# Substitutions in an antibody Fv against a NifU C-terminal domain protein

The target was the NIF system FeS cluster assembly NifU C-terminal domain-containing protein from Campylobacterales.

Target sequence, possibly a single domain: MSKEEEFKAKTLVEKINAIDQVIIDKIRDFLVKDNGDLDLVHVEEKNDLILVYIEYQGACTSCESSGSTHTSIQNILQRMLSNDIRVLTV

Starting Fv, with heavy (HC) and light (LC) chains each numbered sequentially: VH: EVQLVESGGGLVQPGGSLRLSCAASGFTFDIYLMNWVRQAPGKGLEWVSWISGDGGSTYYADSVKGRFTISRDNAKNSLSLQMNSLRDEDTAVYYCARLKITTGGLGMDVWGQGTTVTVSS VL: DIQMTQSPSSVSASVGDRVTITCRASQGIDKRLAWYQQKPGKAPKFLIYAASTLQSGVPSRFSGSGSGTDFTLTISSLQPEDFATYYCLQTYNDAFTFGGGTKVEIK

In silico complex, binder last:
């Protein structure tokens, strides 16, 4: 099975844990450098999409780079896990 | 702020039914996975059920599967637990709890004060 | 289901003591483990997530460690407010399970 097929076969909590691990491994460090961080709030499966809700913390909550950062996070999650991932902010 | 308040506990006979409610305030309710957790007198915590933010996914402990139904009304910021075919072993304090997803882990970060269910003849 | 075995079930300790509580999972759960503190008549309080990361506002005398199957909660110098029951929780899969609890009592 492809890595995407393996991810999509996971249960909801397993998907949550997998997404969270990518955030730790690939994303957290560059946010911390700008005195920012994020929390994964929720994961929802709807209309064949996987909706990933995040809440930005620190400096990222108020800066224009949040839009550029948002796109980067989505691209990383899509590349690592599934093209069906869409990132939303709370 | 962030608050959860349970209600609906009471005394009920075995085989009876009871519906618990949990009112949420101070946060965006509809995007958080919500839980029921119970604690029998003098015993430990037992996870009962969770429901996803949109209500599309649910999961139950084997001990309550088929008898209890978790639901939510996101327009009213309300979580519910319908309990049918109640047994003596269902006697407990019932808590609602919000699941927080944090980097590296999950945990129930906000709890209500609990509502007591007593199943007794 | 993943079974979580806590030990000891109770411990008698004095203020200032170092207290160690363990939790063992029946299968590997990576670091998907949380710790809770509960005082009589109160709801549980979230202490630690990801096996070792302290929740905001938790005193630094609390620490957690472990990965896989074996996990430890340590209170480095027990305070009067720490007499409570402690529970671990696994969130590795959909069927969440608590450990049986460890009661920390005044000696």
């Amino acid at each position: 099975m492809s890595k995407e097929e393996e991810f999509k076969a996971k249960t909801l909590v397993e998907k949550i844990n997998a997404i969270d691990q990518v955030i730790i491994d690939k994303i957290r460090d560059f946010l911390v450098k700008d005195n920012g961080d994020l929390d994964l709030v929720h994961v929802e499966e709807k209309n064949d999409l996987i909706l990933v809700y995040i809440e930005y913390q620190g400096a990222c909550t108020s800066c224009e780079s949040s839009g550029s950062t948002h796109t980067s996070i989505q691209n990383i999650l899509q590349r690592m896990l599934s093209n069906d991932i869409r990132v939303l902010t709370v | 702020e962030v608050q959860l308040v349970e209600s609906g506990g009471g005394l009920v006979q075995p085989g009876g039914s009871l519906r618990l409610s949990c009112a949420a305030s101070g946060f965006t309710f509809d995007i958080y996975l919500m839980n029921w957790v119970r604690q029998a007198p003098g015993k430990g915590l037992e996870w009962v059920s969770w429901i996803s933010g949109d209500g599309g996914s649910t999961y139950y402990a084997d001990s309550v599967k088929g008898r209890f139904t978790i639901s939510r009304d996101n327009a009213k910021n309300s979580l519910s637990l319908q309990m049918n075919s109640l047994r003596d072993e269902d006697t407990a304090v019932y808590y609602c709890a919000r699941l927080k997803i944090t980097t590296g882990g999950l945990g129930m970060d906000v709890w209500g004060q609990g509502t007591t269910v007593t199943v007794s003849s | 289901d993943i079974q979580m075995t806590q030990s000891p079930s109770s411990v008698s300790a004095s203020v200032g003591d170092r207290v160690t509580i363990t939790c063992r999972a029946s299968q590997g759960i990576d670091k998907r483990l949380a710790w809770y503190q509960q005082k009589p008549g109160k709801a549980p309080k979230f202490l630690i997530y990801a096996a070792s990361t302290l929740q905001s506002g938790v005193p630094s005398r609390f620490s957690g460690s472990g990965s896989g199957t074996d996990f430890t909660l340590t209170i480095s110098s027990l305070q009067p407010e720490d007499f409570a029951t402690y529970y671990c929780l696994q969130t590795y899969n959909d069927a969440f399970t608590f450990g049986g609890g460890t009661k920390v009592e005044i000696k």

All structures and binding outcomes here were computed, not measured.

## HC Ile31 and Asp54 to tyrosine, HC Ile101 to leucine, LC Asp30 to asparagine

The first design put tyrosine in place of HC Ile31 and HC Asp54, leucine in place of HC Ile101, and asparagine in place of LC Asp30. Predicted binding improved, and it became the reference for further substitutions.

HC Tyr54 removed a negative charge beside target Glu44 and hydrogen-bonded to target Glu44 and Tyr53. HC Leu101 kept isoleucine's packing against target Ile16, Leu40 and Val41 and added His42. HC Tyr31 stayed on target Tyr53 and Val90 but lost Val41 and His42, while LC Asn30 merely grazed target Gln21. No single substitution could be credited.

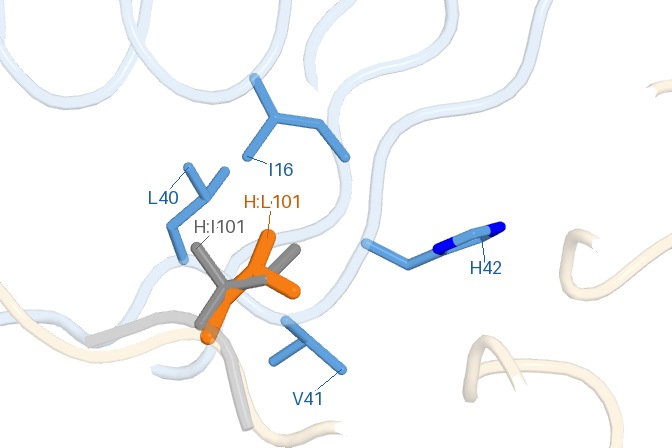
Leucine (orange) in place of HC Ile101 (gray), with target Ile16, Leu40, Val41 and His42 (blue). In every panel, a dashed line is a polar contact in that particular model; only those that persist from model to model count as bonds in the text.

## HC Tyr31 and Leu101 to isoleucine, Leu33 to arginine, Tyr54 to serine

With isoleucine in place of HC Tyr31 and HC Leu101, arginine in place of HC Leu33, and serine in place of HC Tyr54, the design scored far below the reference. The Fv could not be placed reliably, so its new contacts were unknown. Disturbed packing along the target's strands may have contributed.

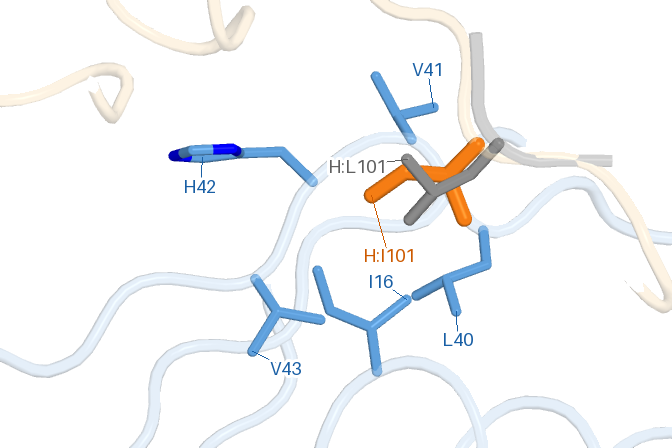
Isoleucine in place of HC Leu101, with target Ile16 and Leu40 through Val43.

## LC Arg32 to tyrosine

Tyrosine in place of LC Arg32 left predicted binding essentially unchanged. Arginine had formed a salt bridge with target Asp20 and hydrogen bonds to Asn17 and Gln21, whereas tyrosine only rested against Asn17. Those polar bonds apparently brought little net gain, perhaps because water competes for them. Arginine stayed.

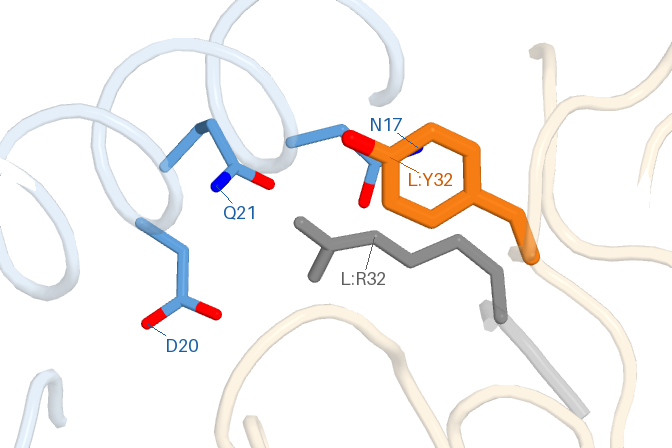
Tyrosine in place of LC Arg32, with target Asn17, Asp20 and Gln21.

## LC Thr53 to serine, Asp94 to alanine

Serine in place of LC Thr53 and alanine in place of LC Asp94 increased predicted affinity, and both were carried forward. LC position 53 made no lasting contact either way. LC Ala94 still packed against target Thr11 but gave up aspartate's hydrogen bonds to Thr11 and the Val13 backbone. Avoiding the cost of desolvating a carboxylate may have outweighed those bonds, though the alanine was not tested alone.

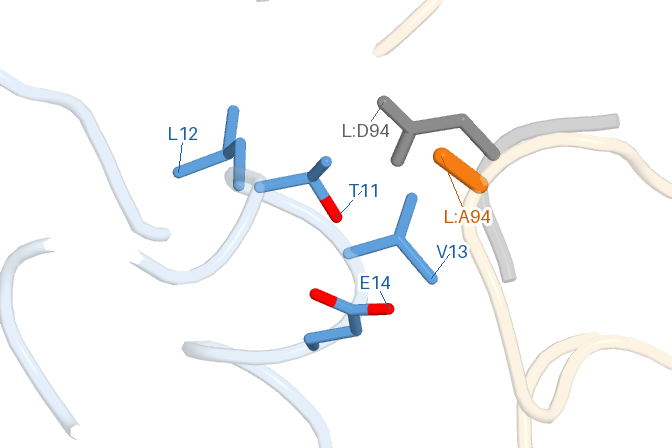
Alanine in place of LC Asp94, with target Thr11 through Glu14.

## HC Gly53 to asparagine, Tyr54 to phenylalanine

Asparagine in place of HC Gly53, with phenylalanine in place of HC Tyr54, weakened the modelled interaction, and neither was kept. HC Asn53 hydrogen-bonded to target His42, but HC positions 52 through 54 lost their hydrogen bonds to target Glu44. Phenylalanine also lacked the hydroxyl that had bonded to target Tyr53. The loop may have needed glycine's flexibility to fit.

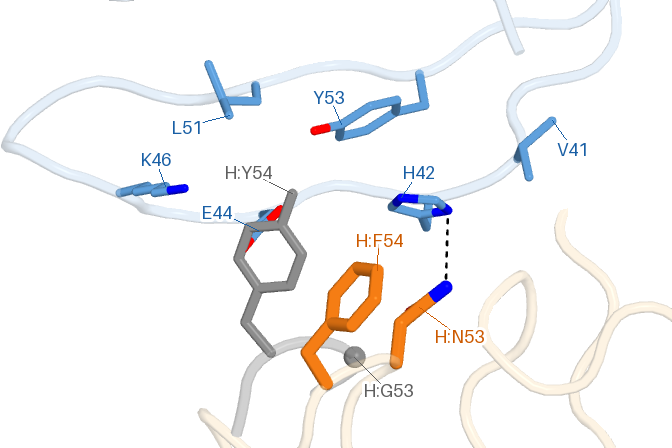
Asparagine and phenylalanine in place of HC Gly53 and Tyr54, with target His42, Glu44 and Tyr53.

## HC Tyr54 to aspartate

A design with aspartate in place of HC Tyr54 scored about level with the reference, which kept its tyrosine. The ring's contacts with target Glu44 and Tyr53 vanished, the loop lost hydrogen bonds to Glu44, and like charges sat close again. HC Tyr59 gained packing against target Thr11, but the contacts did not really explain this tolerance.

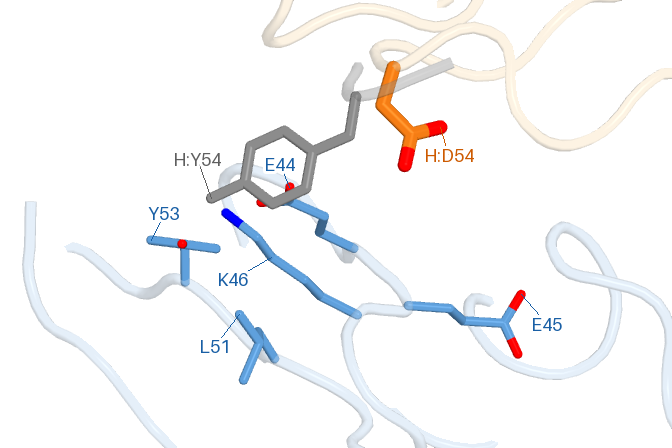
Aspartate in place of HC Tyr54, with target Glu44, Lys46 and Tyr53.

## HC Leu106 to methionine

With methionine in place of HC Leu106, the Fv was predicted to bind better and became the reference. Leucine had only brushed target Val13, Ile16 and Asn17, whereas methionine packed against Val13 and Ile16. Its longer, unbranched side chain probably reached this hydrophobic helix face more easily. Elsewhere, HC Leu101 regained contact with target Val41, and the HC Gly53 backbone bonded to target His42.

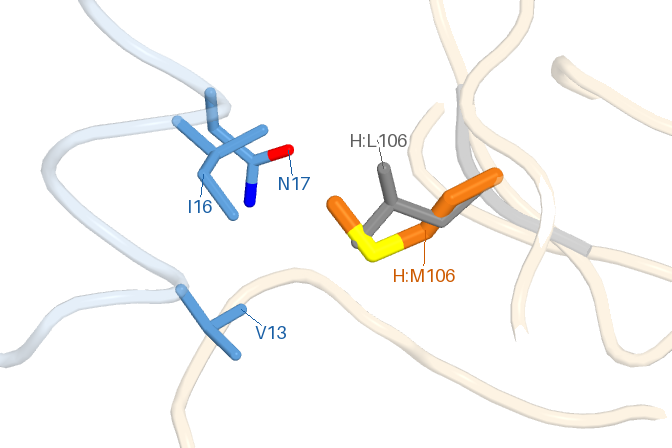
Methionine in place of HC Leu106, with target Val13, Ile16 and Asn17.

## HC Tyr31 to isoleucine, Tyr54 to aspartate; LC Arg32 to lysine, Ala94 to glutamate

This design had isoleucine in place of HC Tyr31, aspartate in place of HC Tyr54, lysine in place of LC Arg32, and glutamate in place of LC Ala94. Predicted binding was greatly reduced, and the reference stood.

HC Ile31 contacted target His42 instead of Val41, Tyr53 and Val90. LC Lys32 kept the salt bridge to target Asp20 but not arginine's hydrogen bonds. LC Glu94 gained hydrogen bonds yet lay near target Glu14, while HC Asp54 lay near target Glu44. Repulsion and lost packing may have added up, although the aspartate alone had been tolerated.

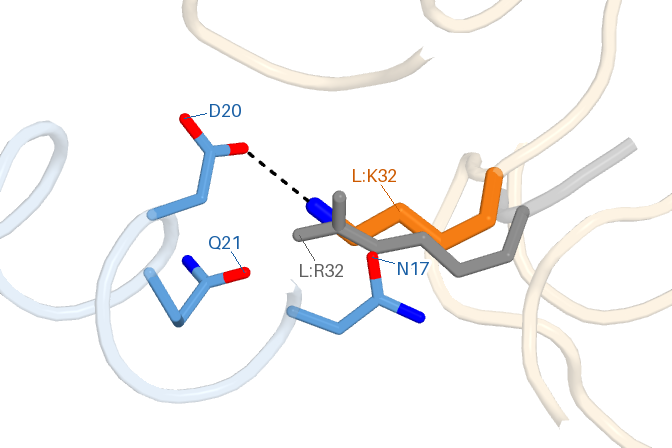
Lysine in place of LC Arg32, with target Asn17, Asp20 and Gln21.

## HC Tyr31 and Leu101 to isoleucine, Leu33 to arginine; LC Ala94 to aspartate

Isoleucine in place of HC Tyr31 and HC Leu101, arginine in place of HC Leu33, and aspartate in place of LC Ala94 together decreased predicted affinity and were dropped. The Fv adopted a different pose, with HC position 31 moving from the target's strands to its helical Glu14 and Ala18. New salt bridges, from HC Arg33 to target Asp20 and LC Asp94 to target Arg28, apparently did not make up for the original fit.

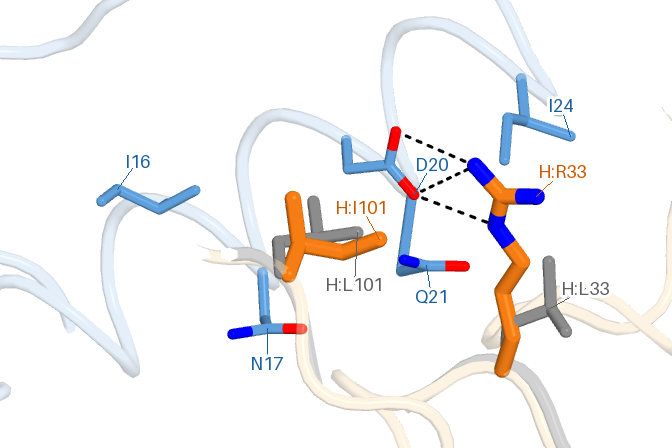
Isoleucine and arginine in place of HC Leu101 and Leu33, with the old binder overlaid on the new pose beside target Ile16, Asn17, Asp20 and Ile24.

## LC Tyr92 to leucine

Leucine in place of LC Tyr92 made no appreciable difference to predicted binding, and tyrosine remained. Both residues hydrogen-bonded to target Asn17 through their backbone, which suggested the ring was dispensable.

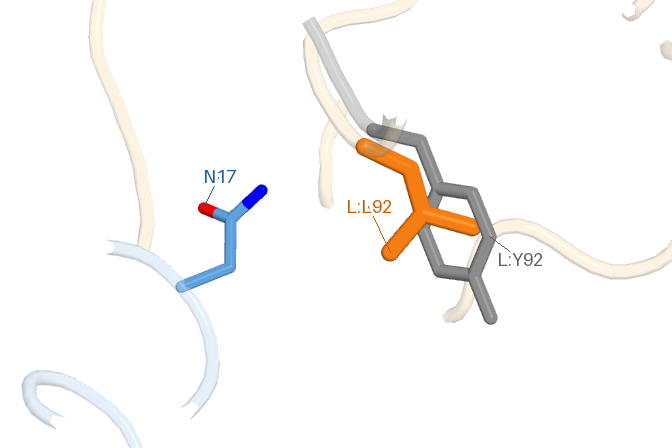
Leucine in place of LC Tyr92, with target Asn17.

## HC Ser52 to tyrosine, Thr102 to phenylalanine

With tyrosine in place of HC Ser52 and phenylalanine in place of HC Thr102, the modelled interaction got much weaker, and both were discarded. HC Tyr52 traded serine's hydrogen bond to target Glu44 for packing against Leu12, Ile16, His42 and Val43. Meanwhile HC Gly53 lost its bonds to target His42 and Glu44, and HC Tyr31 left target Val90. HC Phe102, like threonine, scarcely reached target Asp20. Bulk at HC position 52 may have displaced the loop, though its effect was not isolated.

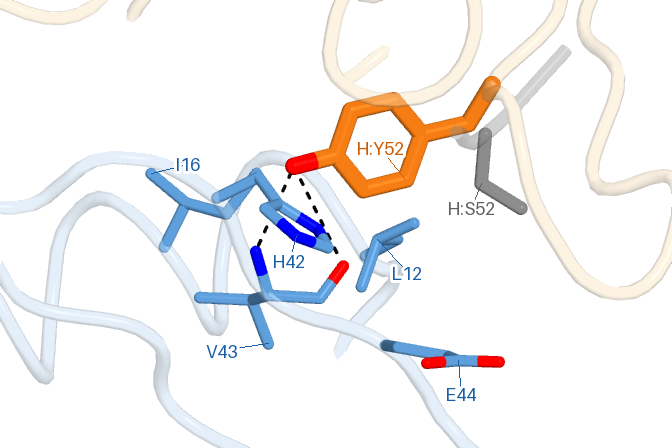
Tyrosine in place of HC Ser52, with target Leu12, Ile16 and His42 through Glu44.

## LC Tyr92 to glutamine

With glutamine in place of LC Tyr92, predicted affinity stayed about the same, and the reference was retained. The backbone hydrogen bond to target Asn17 persisted, as it had with leucine, again implying that the side chain mattered little.

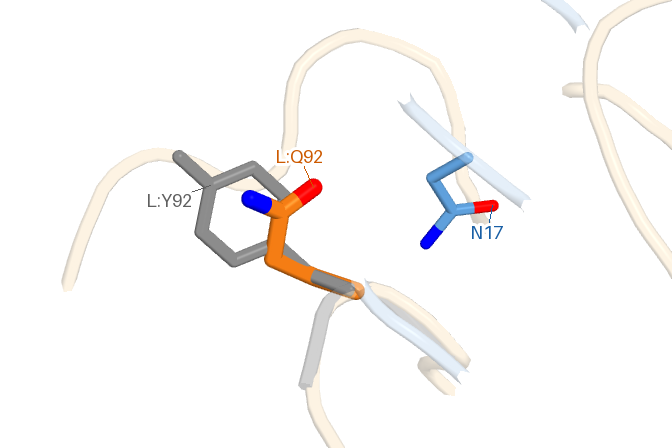
Glutamine in place of LC Tyr92, with target Asn17.

## HC Gly53 to arginine, Tyr54 to isoleucine

The design with arginine in place of HC Gly53 and isoleucine in place of HC Tyr54 was predicted to bind far worse and was set aside. HC Arg53 formed a salt bridge with target Glu44, but the backbone hydrogen bonds from these positions to target His42 and Glu44 disappeared, as did HC Ser57's packing against target Leu12. This again pointed to a need for glycine, though both of its replacements came with a changed neighbour.

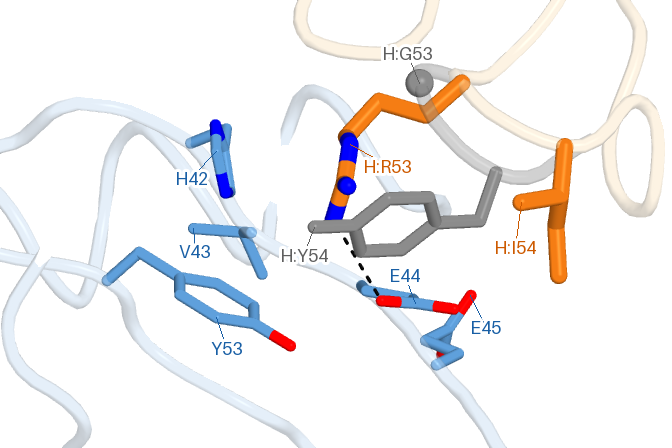
Arginine and isoleucine in place of HC Gly53 and Tyr54, with target His42, Glu44 and Tyr53.

## HC Asp30 to asparagine, Leu101 to tryptophan

Asparagine in place of HC Asp30 and tryptophan in place of HC Leu101 sharply reduced predicted binding, so neither was adopted. HC position 30 lost only a marginal contact with target His42. HC Trp101 kept target Ile16 and Leu40 but lost Val41, and HC Gly53 no longer bonded to target His42. Plausibly the indole was too large for this spot between helix and strand.

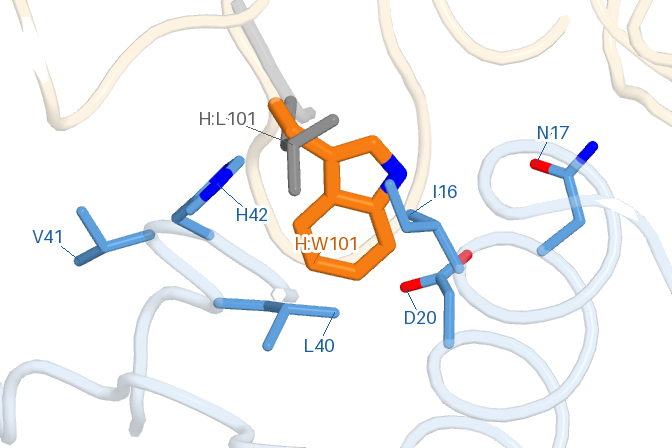
Tryptophan in place of HC Leu101, with target Ile16, Leu40, Val41 and His42.

## HC Gly104 to isoleucine, LC Arg32 to tyrosine

Combining isoleucine in place of HC Gly104 with tyrosine in place of LC Arg32 gave a design that scored below the reference. HC Ile104 kept the backbone bond to target Asp20 and took over HC Thr103's packing against target Ile24. LC Tyr32 replaced the salt bridge to target Asp20 with a hydrogen bond. Since that tyrosine had been neutral in an earlier reference, losing the glycine seemed the likelier cause.

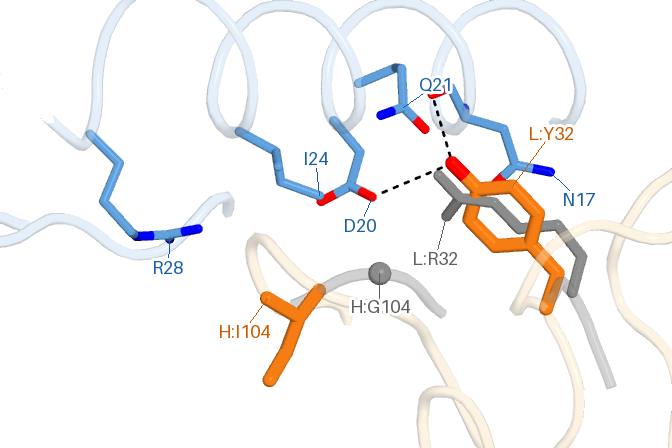
Isoleucine in place of HC Gly104 and tyrosine in place of LC Arg32, with target Asn17, Asp20 and Ile24.

## The final design and what the predictions favored

The best design was the one that introduced HC Met106. It also carried HC Tyr31, Tyr54 and Leu101 and LC Asn30, Ser53 and Ala94. It was predicted to bind far better than the starting Fv, with a confidently modelled interface.

Final sequence: VH: EVQLVESGGGLVQPGGSLRLSCAASGFTFDYYLMNWVRQAPGKGLEWVSWISGYGGSTYYADSVKGRFTISRDNAKNSLSLQMNSLRDEDTAVYYCARLKLTTGGMGMDVWGQGTTVTVSS VL: DIQMTQSPSSVSASVGDRVTITCRASQGINKRLAWYQQKPGKAPKFLIYAASSLQSGVPSRFSGSGSGTDFTLTISSLQPEDFATYYCLQTYNAAFTFGGGTKVEIK

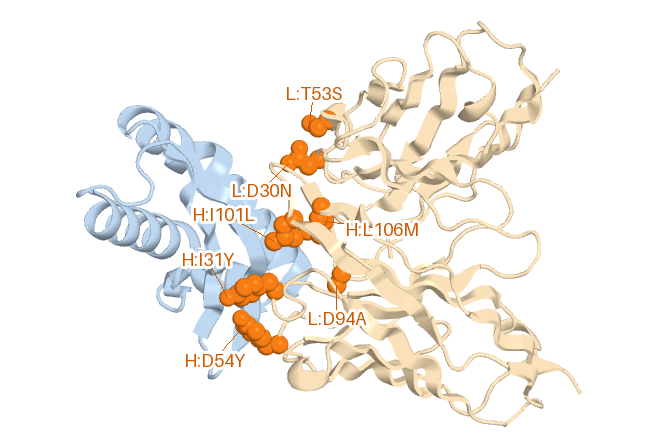
The final complex, with the target pale blue, the Fv pale orange and side chains changed from the start as orange spheres.

The predictions favored moderately sized hydrophobic side chains against target Val13, Ile16, Leu40 and Val41: leucine at HC 101 and methionine at HC 106, the only gain traced to a single substitution. HC Trp50 and LC Phe96, never varied, added aromatic packing on target Val13, while HC Tyr31 covered target Val41, Tyr53 and Val90.

Around this core, they favored small residues: HC Ser52 and Gly53 by the target strand bearing His42 and Glu44, HC Gly104 by target Asp20, and LC Ala94 by target Thr11. There was more latitude at LC 92, and tyrosine at LC 32 or aspartate at HC 54 was tolerated alone.

Judging from combined substitutions, the things to avoid were bulk at HC 52, 53 and 104, tryptophan at HC 101, arginine at HC 33 and an acid at LC 94. New side-chain contacts did not improve predicted binding when they came at the expense of the loops' backbone fit.